The binder covers a broad, largely helical surface of an AraC/XylS-type helix-turn-helix protein from Actinomycetes, where hydrophobic patches lie among charged side chains. The binder is a 67-residue minibinder that meets it with two helices.

Target: MHEVLDFDYGIDLTTAAGRTLLASVEFFVRELDRPGGLADMPIAREQYEAFVMTQLLHAGRHQHTDALLAPADPARSGRLRPVLDYMEQHADEPLTPQELARVGCMSVRTLHATFQQELGESPMNHLRRIRLDHVRAELLRCDPASTRVTDVALRWGFFHQSRFAQQYRERFGELPRETLRERAG

Starting binder: SDDDDERLLRRLEHVIELFGRMKDKYLEEMRKSGDATPDDFESVANFFDNVEEQILAEMVKQHRRRS

Modelled complex:
Amino acid sequence: MHEVLDFDYGIDLTTAAGRTLLASVEFFVRELDRPGGLADMPIAREQYEAFVMTQLLHAGRHQHTDALLAPADPARSGRLRPVLDYMEQHADEPLTPQELARVGCMSVRTLHATFQQELGESPMNHLRRIRLDHVRAELLRCDPASTRVTDVALRWGFFHQSRFAQQYRERFGELPRETLRERAG
Amino acid sequence: SDDDDERLLRRLEHVIELFGRMKDKYLEEMRKSGDATPDDFESVANFFDNVEEQILAEMVKQHRRRS
Repeated sequence: MHEVLDFDYGIDLTTAAGRTLLASVEFFVRELDRPGGLADMPIAREQYEAFVMTQLLHAGRHQHTDALLAPADPARSGRLRPVLDYMEQHADEPLTPQELARVGCMSVRTLHATFQQELGESPMNHLRRIRLDHVRAELLRCDPASTRVTDVALRWGFFHQSRFAQQYRERFGELPRETLRERAG
Repeated sequence: SDDDDERLLRRLEHVIELFGRMKDKYLEEMRKSGDATPDDFESVANFFDNVEEQILAEMVKQHRRRS
């Protein structure tokens, strides 16, 4: 009944399925905030979470099918340079796959496929690596007495603090707080 | 405004919690099936995490456009 999901690249949020997924998530979180909304209706909340899951899997299935059928196109190989430059210049801003695809003059689906072919990872995973490097550089130059790791992480787009700490440790071999504390010397 | 920023942050946290629950549920169903390899679990976890980040980024972008 449930298929093994094998999508490393996220979803093209500009497609009908992607837009429906985004809208369903936005509705869900808005109704959790609203008095008398989903927070007060646990059965309805569970049913809506299942709907969101269904939309997610539907959108991911379409993405997977297109990736398998897309041929390699040598004309696309030169298009990542502008995207990579844009990522570096705007790493501290909220970037979306749609904006990156527009910079590269391609669809979000093509952006993901091209990144996988040339770099072996998704565009947003690559951006995360750039951002982690920026966080470390900032922690190494900041005054430990006046710097909070959480504030630096948020500034660079890391909204999930425990996940950020894990990703940082995986990349640098130490926790962000350890990097900052060593500066205090 | 400060109220709008706090509402955004609360909603971002809701997205994180939603995707965490969906990911955990899907991975548990995969474990019960017994067919998945460690690479399969990693690929699925990455998929949920990547879509989560895409949605968080889009919500922040829309919020800034309104301000």

All structures and shifts in binding here are computed, not measured. Each step changes the best binder so far, called the parent sequence. Changed residues are always the binder's, and the partners they touch are the target's.

## Step 1

Leu18 rests on target Val25, Phe28 and Glu49; Ser43 touches Asp6 and hydrogen-bonds to Asp8. True or false: p.Leu18Ser/p.Ser43Leu would boost affinity.

Prediction: False; affinity stays level, and the parent sequence stands. Ser18 hydrogen-bonds to target Glu49 and Leu43 meets Tyr9, so gains may offset losses.

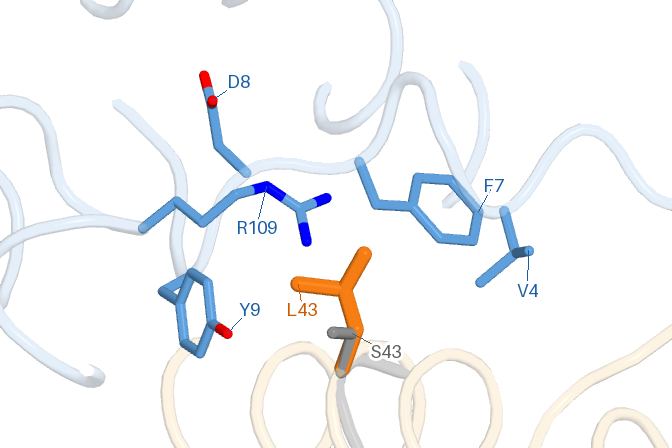
p.Ser43Leu near target Asp8 and Tyr9, old binder overlaid on the new pose, with the old side chain gray, the new orange and target residues blue. The close-ups each come from a single predicted structure, whose polar contacts are dashed; the text counts only contacts that most of the models share.

## Step 2

Phe47 nestles among target Leu5, Phe7, Gly10, Ile11, Leu56 and Gly60, and Asn50 hydrogen-bonds to Asp8's backbone. With Leu18 also replaced, could p.Leu18Phe/p.Phe47Met/p.Asn50Ser weaken the interaction?

Prediction: Unlikely; it should stay similar, so nothing is kept. Met47 retains only target Phe7, Ser50 touches Thr96, and Phe18 trades Val25 for Val52. New salt bridges to target Arg148 may compensate.

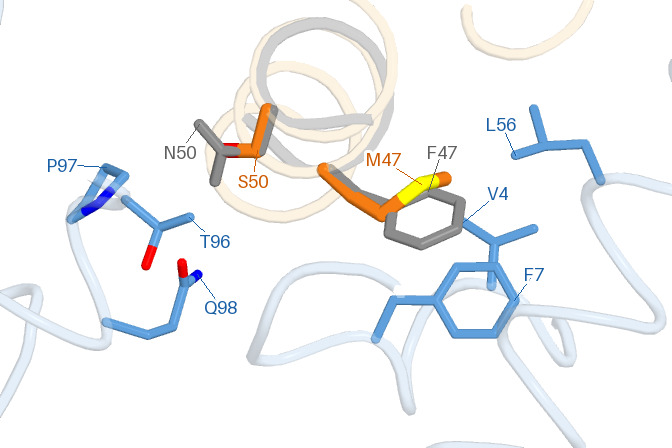
p.Phe47Met/p.Asn50Ser near target Phe7 and Thr96, old binder overlaid on the new pose.

## Step 3

Arg10 forms a salt bridge with target Asp33, and Tyr26 lies against Leu5, Met53 and Leu57. What does p.Arg10Lys/p.Tyr26Gln do to binding?

Prediction: Nothing notable; binding holds steady and the parent sequence stays. Lys10 only grazes target Asp33, and Gln26 only grazes Met53. The contacts do not explain why this costs so little.

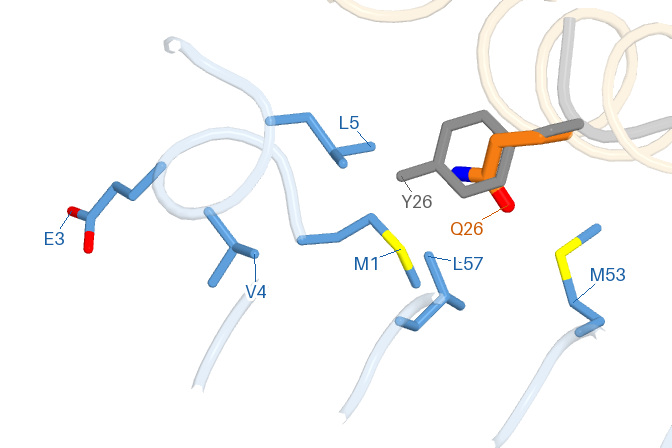
p.Tyr26Gln near target Met53 and Leu57.

## Step 4

Tyr26, Ser43 and Phe47 all touch the target's N-terminal stretch. Would p.Tyr26Asp/p.Ser43Lys/p.Phe47Ile bind weaker than the parent sequence, or stronger?

Prediction: Much weaker, most likely, and it is dropped. No reliable pose emerges, so new contacts are unknown. Losing both aromatic rings may strip away too much hydrophobic packing.

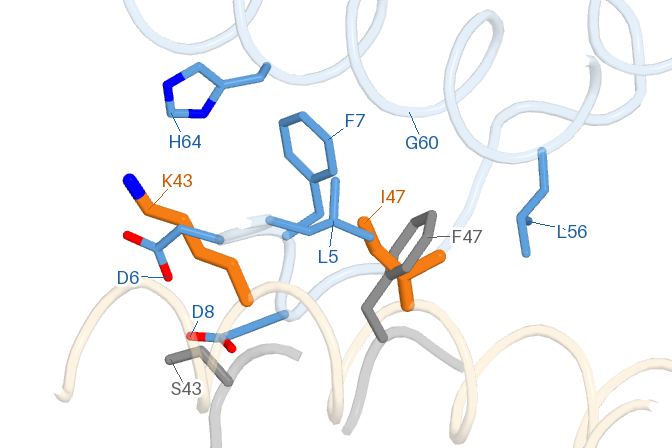
p.Ser43Lys/p.Phe47Ile near target Phe7 and Leu56, variant overlaid on the earlier pose.

## Step 5

Lys61 pairs with target Glu99, while Gln62 brushes Leu22 and Glu26. Is p.Lys61Arg/p.Gln62Met an upgrade for binding?

Prediction: No, it's a sideways move and is not kept. Arg61 swaps the salt bridge for contact with target Pro94, and Met62 skims Glu26. This edge seems tolerant.

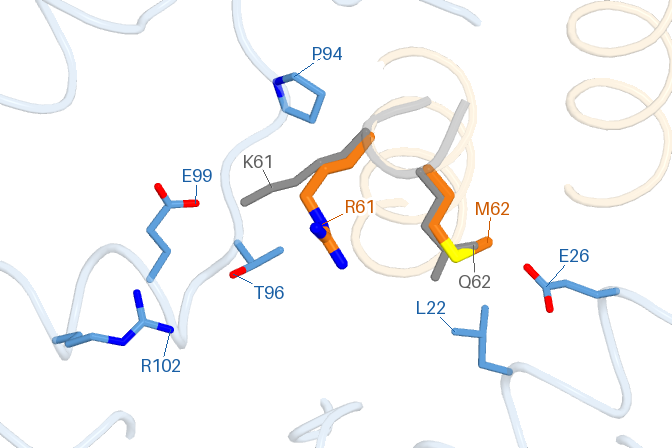
p.Lys61Arg/p.Gln62Met near target Glu26, Pro94 and Glu99.

## Step 6

Arg11 touches target Val29 and Arg30 and pairs with Asp33; Ser43 hydrogen-bonds to Asp8. If p.Arg11Glu/p.Ser43Ala were made, would binding suffer?

Prediction: No, binding would improve, and both changes enter the parent sequence. Glu11 keeps target Val29 but puts like charge near Asp33, while Ala43 just reaches Phe7. These contacts do not explain the gain, and neither change is tested alone.

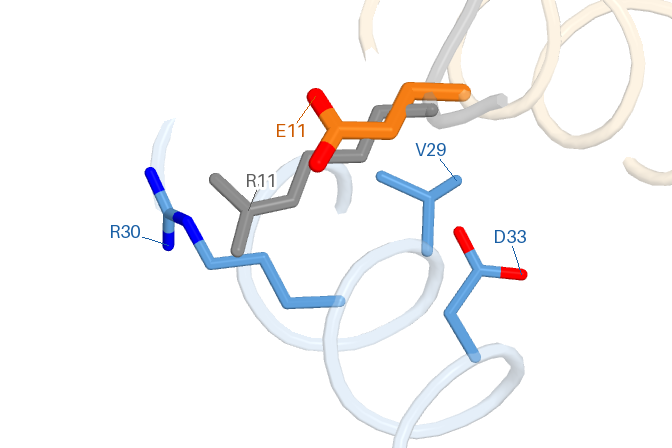
p.Arg11Glu near target Val29, Arg30 and Asp33.

## Step 7

Asp35, in the binder's loop, has no lasting partner; Phe47 sits against target Gly10, Ile11, Leu56 and Gly60. True or false: p.Asp35Lys/p.Phe47Gln would boost affinity.

Prediction: False; affinity goes down, so the variant is dropped. Lys35 hydrogen-bonds to target His2. Gln47 shifts to Leu5, Phe7 and Asp8, bonding to Leu5's backbone, which probably cannot replace the ring's hydrophobic fit.

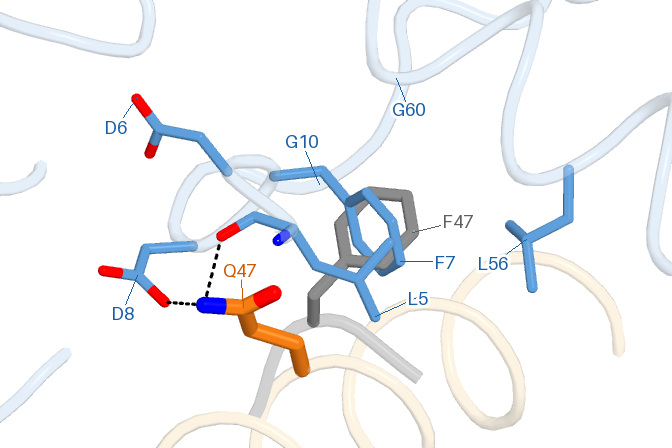
p.Phe47Gln near target Leu5, Phe7 and Leu56.

## Step 8

Met22 touches target Val52 and Met53, Tyr26 covers Met53 and Leu57, and Glu53 has no stable partner. Could p.Met22Leu/p.Tyr26Gln/p.Glu53Asp weaken the interaction?

Prediction: Yes, it likely does, and the parent sequence stays. Asp53 pairs with target Arg163, but Leu22 exchanges Val52 for Glu49 and Gln26 scarcely reaches its partners. Thinner packing around target Met53 may be responsible.

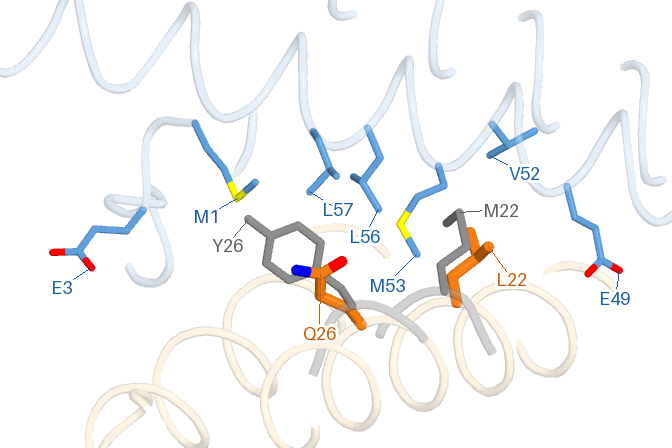
p.Met22Leu/p.Tyr26Gln near target Val52, Met53 and Leu57.

## Step 9

Asp35 is free, Glu52 pairs with target Arg163, and Val60 rests on Phe159. What does p.Asp35Tyr/p.Glu52Phe/p.Val60Thr do to binding?

Prediction: It weakens binding and is discarded. Tyr35 brushes target His2, Phe52 moves to Phe159, and Thr60 loses contact. The missing salt bridge and the more polar threonine could both contribute.

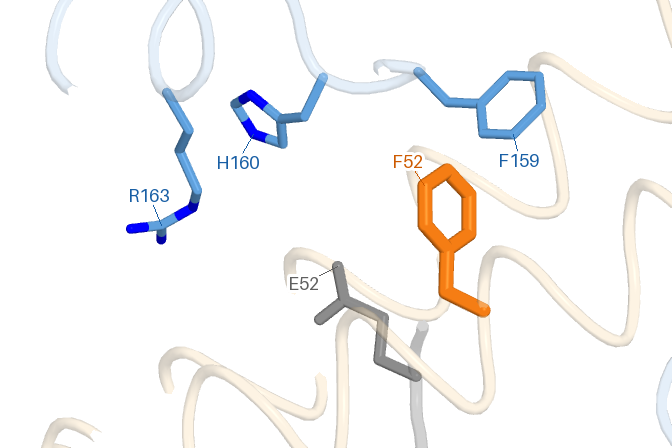
p.Glu52Phe near target Phe159 and Arg163.

## Step 10

Arg10 pairs with target Asp33, Phe47 lies between Ile11 and Leu56, and Asn50 bonds to Asp8's backbone. Would p.Arg10His/p.Phe47Ile/p.Asn50Tyr bind weaker than the parent sequence, or stronger?

Prediction: Weaker, most likely, so it is dropped. His10 hydrogen-bonds to target Asp33, Tyr50 meets Tyr9 and Met124, and Ile47 moves to Val4, Phe7 and Tyr9. Vacating the ring's site may outweigh these contacts.

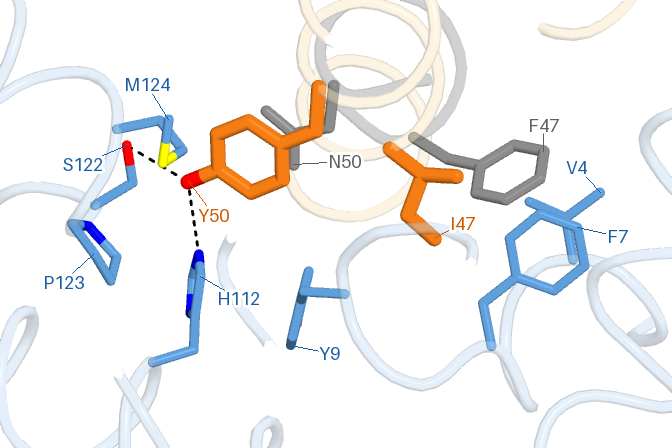
p.Phe47Ile/p.Asn50Tyr near target Phe7, Tyr9 and Met124.

## Step 11

Tyr26 and Phe47 cover target Met53, Leu56 and Leu57; Gln54 touches Gly10 and Pro97 and bonds to Ile11's backbone. Is p.Tyr26Arg/p.Phe47Leu/p.Gln54Asn an upgrade for binding?

Prediction: No, it's a downgrade and is not kept. Arg26 holds only target Leu57, Leu47 touches Phe7 and Leu56, and Asn54 keeps just the backbone bond. Reduced packing is a plausible cause.

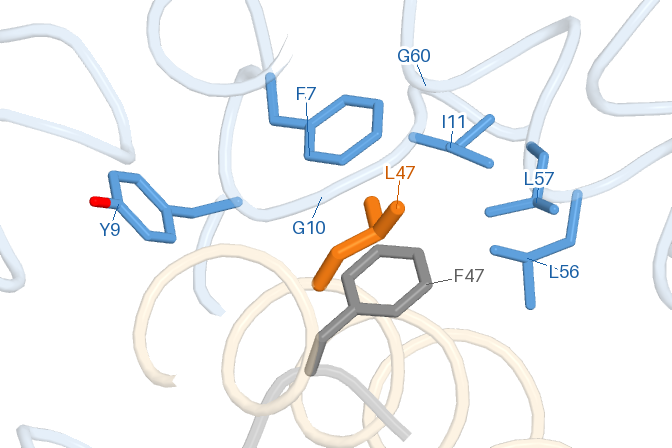
p.Phe47Leu near target Phe7, Ile11 and Leu56.

## Step 12

Asn50 and Gln54 bond to the target's backbone at Asp8 and Ile11, respectively, while Glu53 is unpaired. If p.Asn50Asp/p.Glu53Asp/p.Gln54Asn were made, would binding suffer?

Prediction: No, it would improve, and all three join the parent sequence. Asp50 hydrogen-bonds to target His112 and Ser122, Asp53 pairs with Arg128, and both touch Met124. Asn54 keeps its backbone bond and adds one to Gln98. These short polar side chains seem to suit the patch as a group; Asp53 and Asn54 each appeared earlier in variants predicted to bind more weakly.

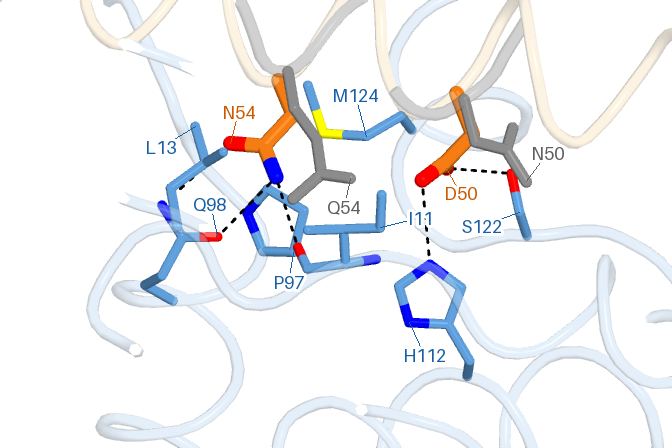
p.Asn50Asp/p.Gln54Asn near target Ile11, Gln98, His112 and Ser122.

## Step 13

Glu11 touches target Val29, Leu18 meets Phe28 and Glu49, and Tyr26 spans Phe7, Met53 and Leu57. True or false: p.Glu11Val/p.Leu18Phe/p.Tyr26Lys would boost affinity.

Prediction: False; affinity falls sharply, and the variant is dropped. Val11 keeps target Val29 and Phe18 adds Val52, but Lys26 hardly reaches Met53. Phe18 was tolerated in step 2, making the lost tyrosine a suspect, though not an isolated one.

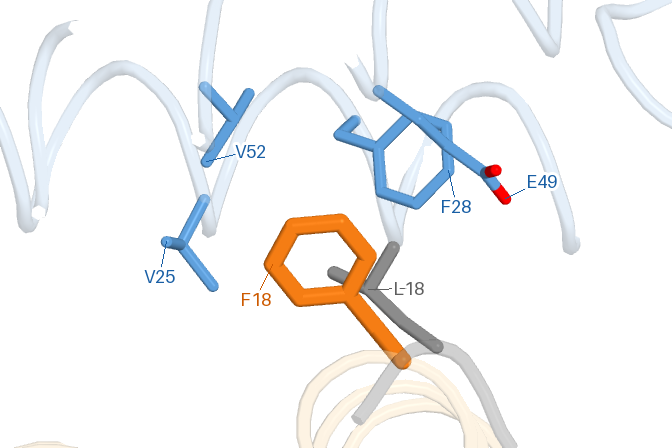
p.Leu18Phe near target Phe28, Glu49 and Val52.

## Step 14

Gly20 and Asp35 lack steady partners, and Val44 leans on target Phe7. Could p.Gly20Asp/p.Asp35Lys/p.Val44Ala weaken the interaction?

Prediction: Unlikely; it should stay similar, leaving the parent sequence in place. Asp20 pairs with target Arg163, Lys35 grazes Glu3, and Ala44 still reaches Phe7. Packing lost elsewhere may cancel the new salt bridge.

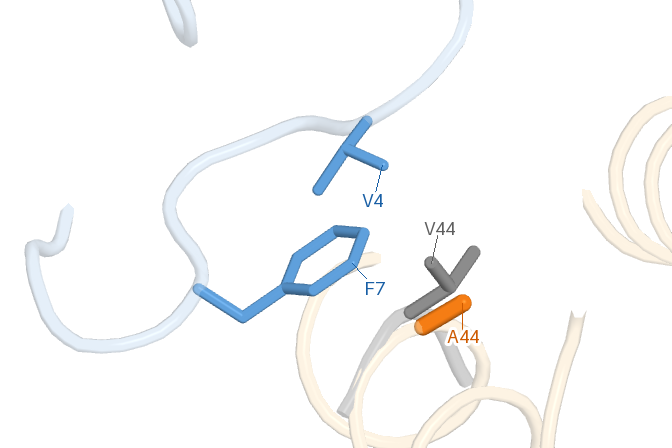
p.Val44Ala near target Val4 and Phe7.

## Step 15

Arg7 lightly touches target Arg30 and Asp33, and Asp49 pairs with Arg163. What does p.Arg7Met/p.Asp49Glu do to binding?

Prediction: It weakens binding and is discarded. Met7 makes no lasting contact. Glu49 touches target Arg163 without a salt bridge, which binder Asp53 now supplies, while binder Ile16 loses Phe159 and Arg163. The longer acid may disturb this corner.

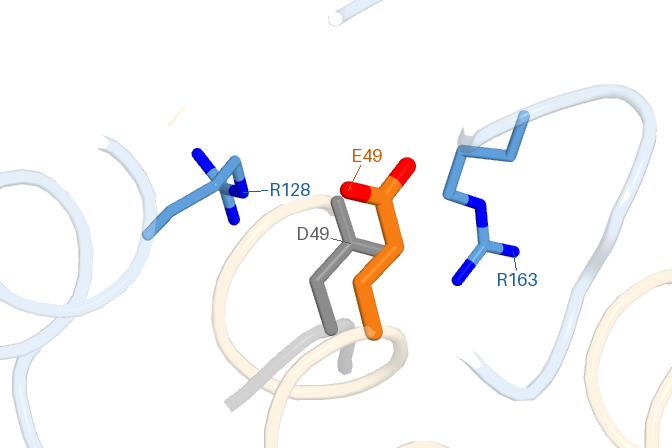
p.Asp49Glu near target Arg128 and Arg163.

## Step 16

Tyr26 spans target Phe7, Met53 and Leu57, while Glu29 has no regular partner. Would p.Tyr26Gln/p.Glu29Ala bind weaker than the parent sequence, or stronger?

Prediction: Much weaker, most likely, so it is dropped. Gln26 keeps only target Leu57, Ala29 stays unengaged, and binder Asp49 loses its salt bridge. The missing ring is the likelier cause, but Gln26 was tolerated in step 3, so its cost may depend on the surrounding sequence.

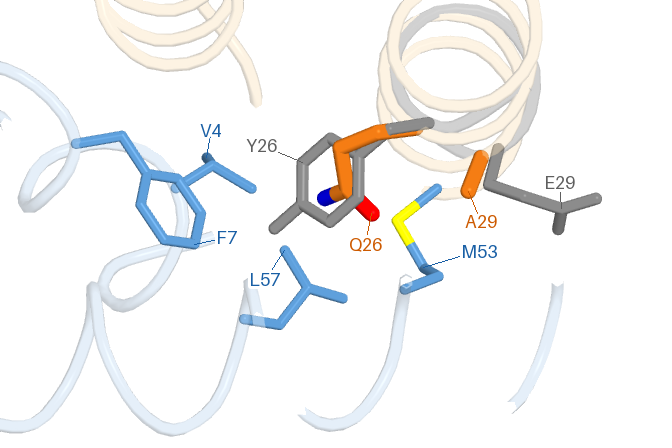
p.Tyr26Gln/p.Glu29Ala near target Phe7, Met53 and Leu57.

## What the target wants

The best design comes from step 12 and carries p.Arg11Glu/p.Ser43Ala/p.Asn50Asp/p.Glu53Asp/p.Gln54Asn. It has a confident modelled interface and is predicted to bind far better than the start.

Final binder: SDDDDERLLRELEHVIELFGRMKDKYLEEMRKSGDATPDDFEAVANFFDDVEDNILAEMVKQHRRRS

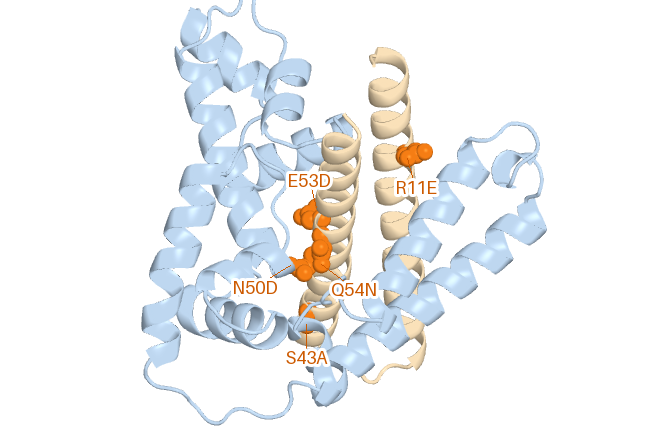
The final complex, with the target pale blue, the binder pale orange and changed side chains as orange spheres.

The predictions favor a hydrophobic center: binder Tyr26 and Phe47, supported by Met22, Phe48 and Val51, against target Phe7, Ile11, Met53, Leu56 and Leu57. Binder Val15, Phe19 and Ile55 extend this to target Val25, while Leu12, Ile16 and Val60 cover Phe159.

Alongside, they favor short polar side chains together: binder Asp50 at target His112 and Ser122, Asp53 at Arg128, and Asn54 at Ile11 and Gln98. Binder Asp49 and Glu52 supply negative charge for target Arg163. Glu11 with Ala43 is also favored, for unclear reasons.

They generally disfavor replacing the rings at binder positions 26 and 47 or disturbing the acids at 49 and 52, although those changes always came with others. Extra salt bridges or hydrogen bonds do not reliably make up for lost packing.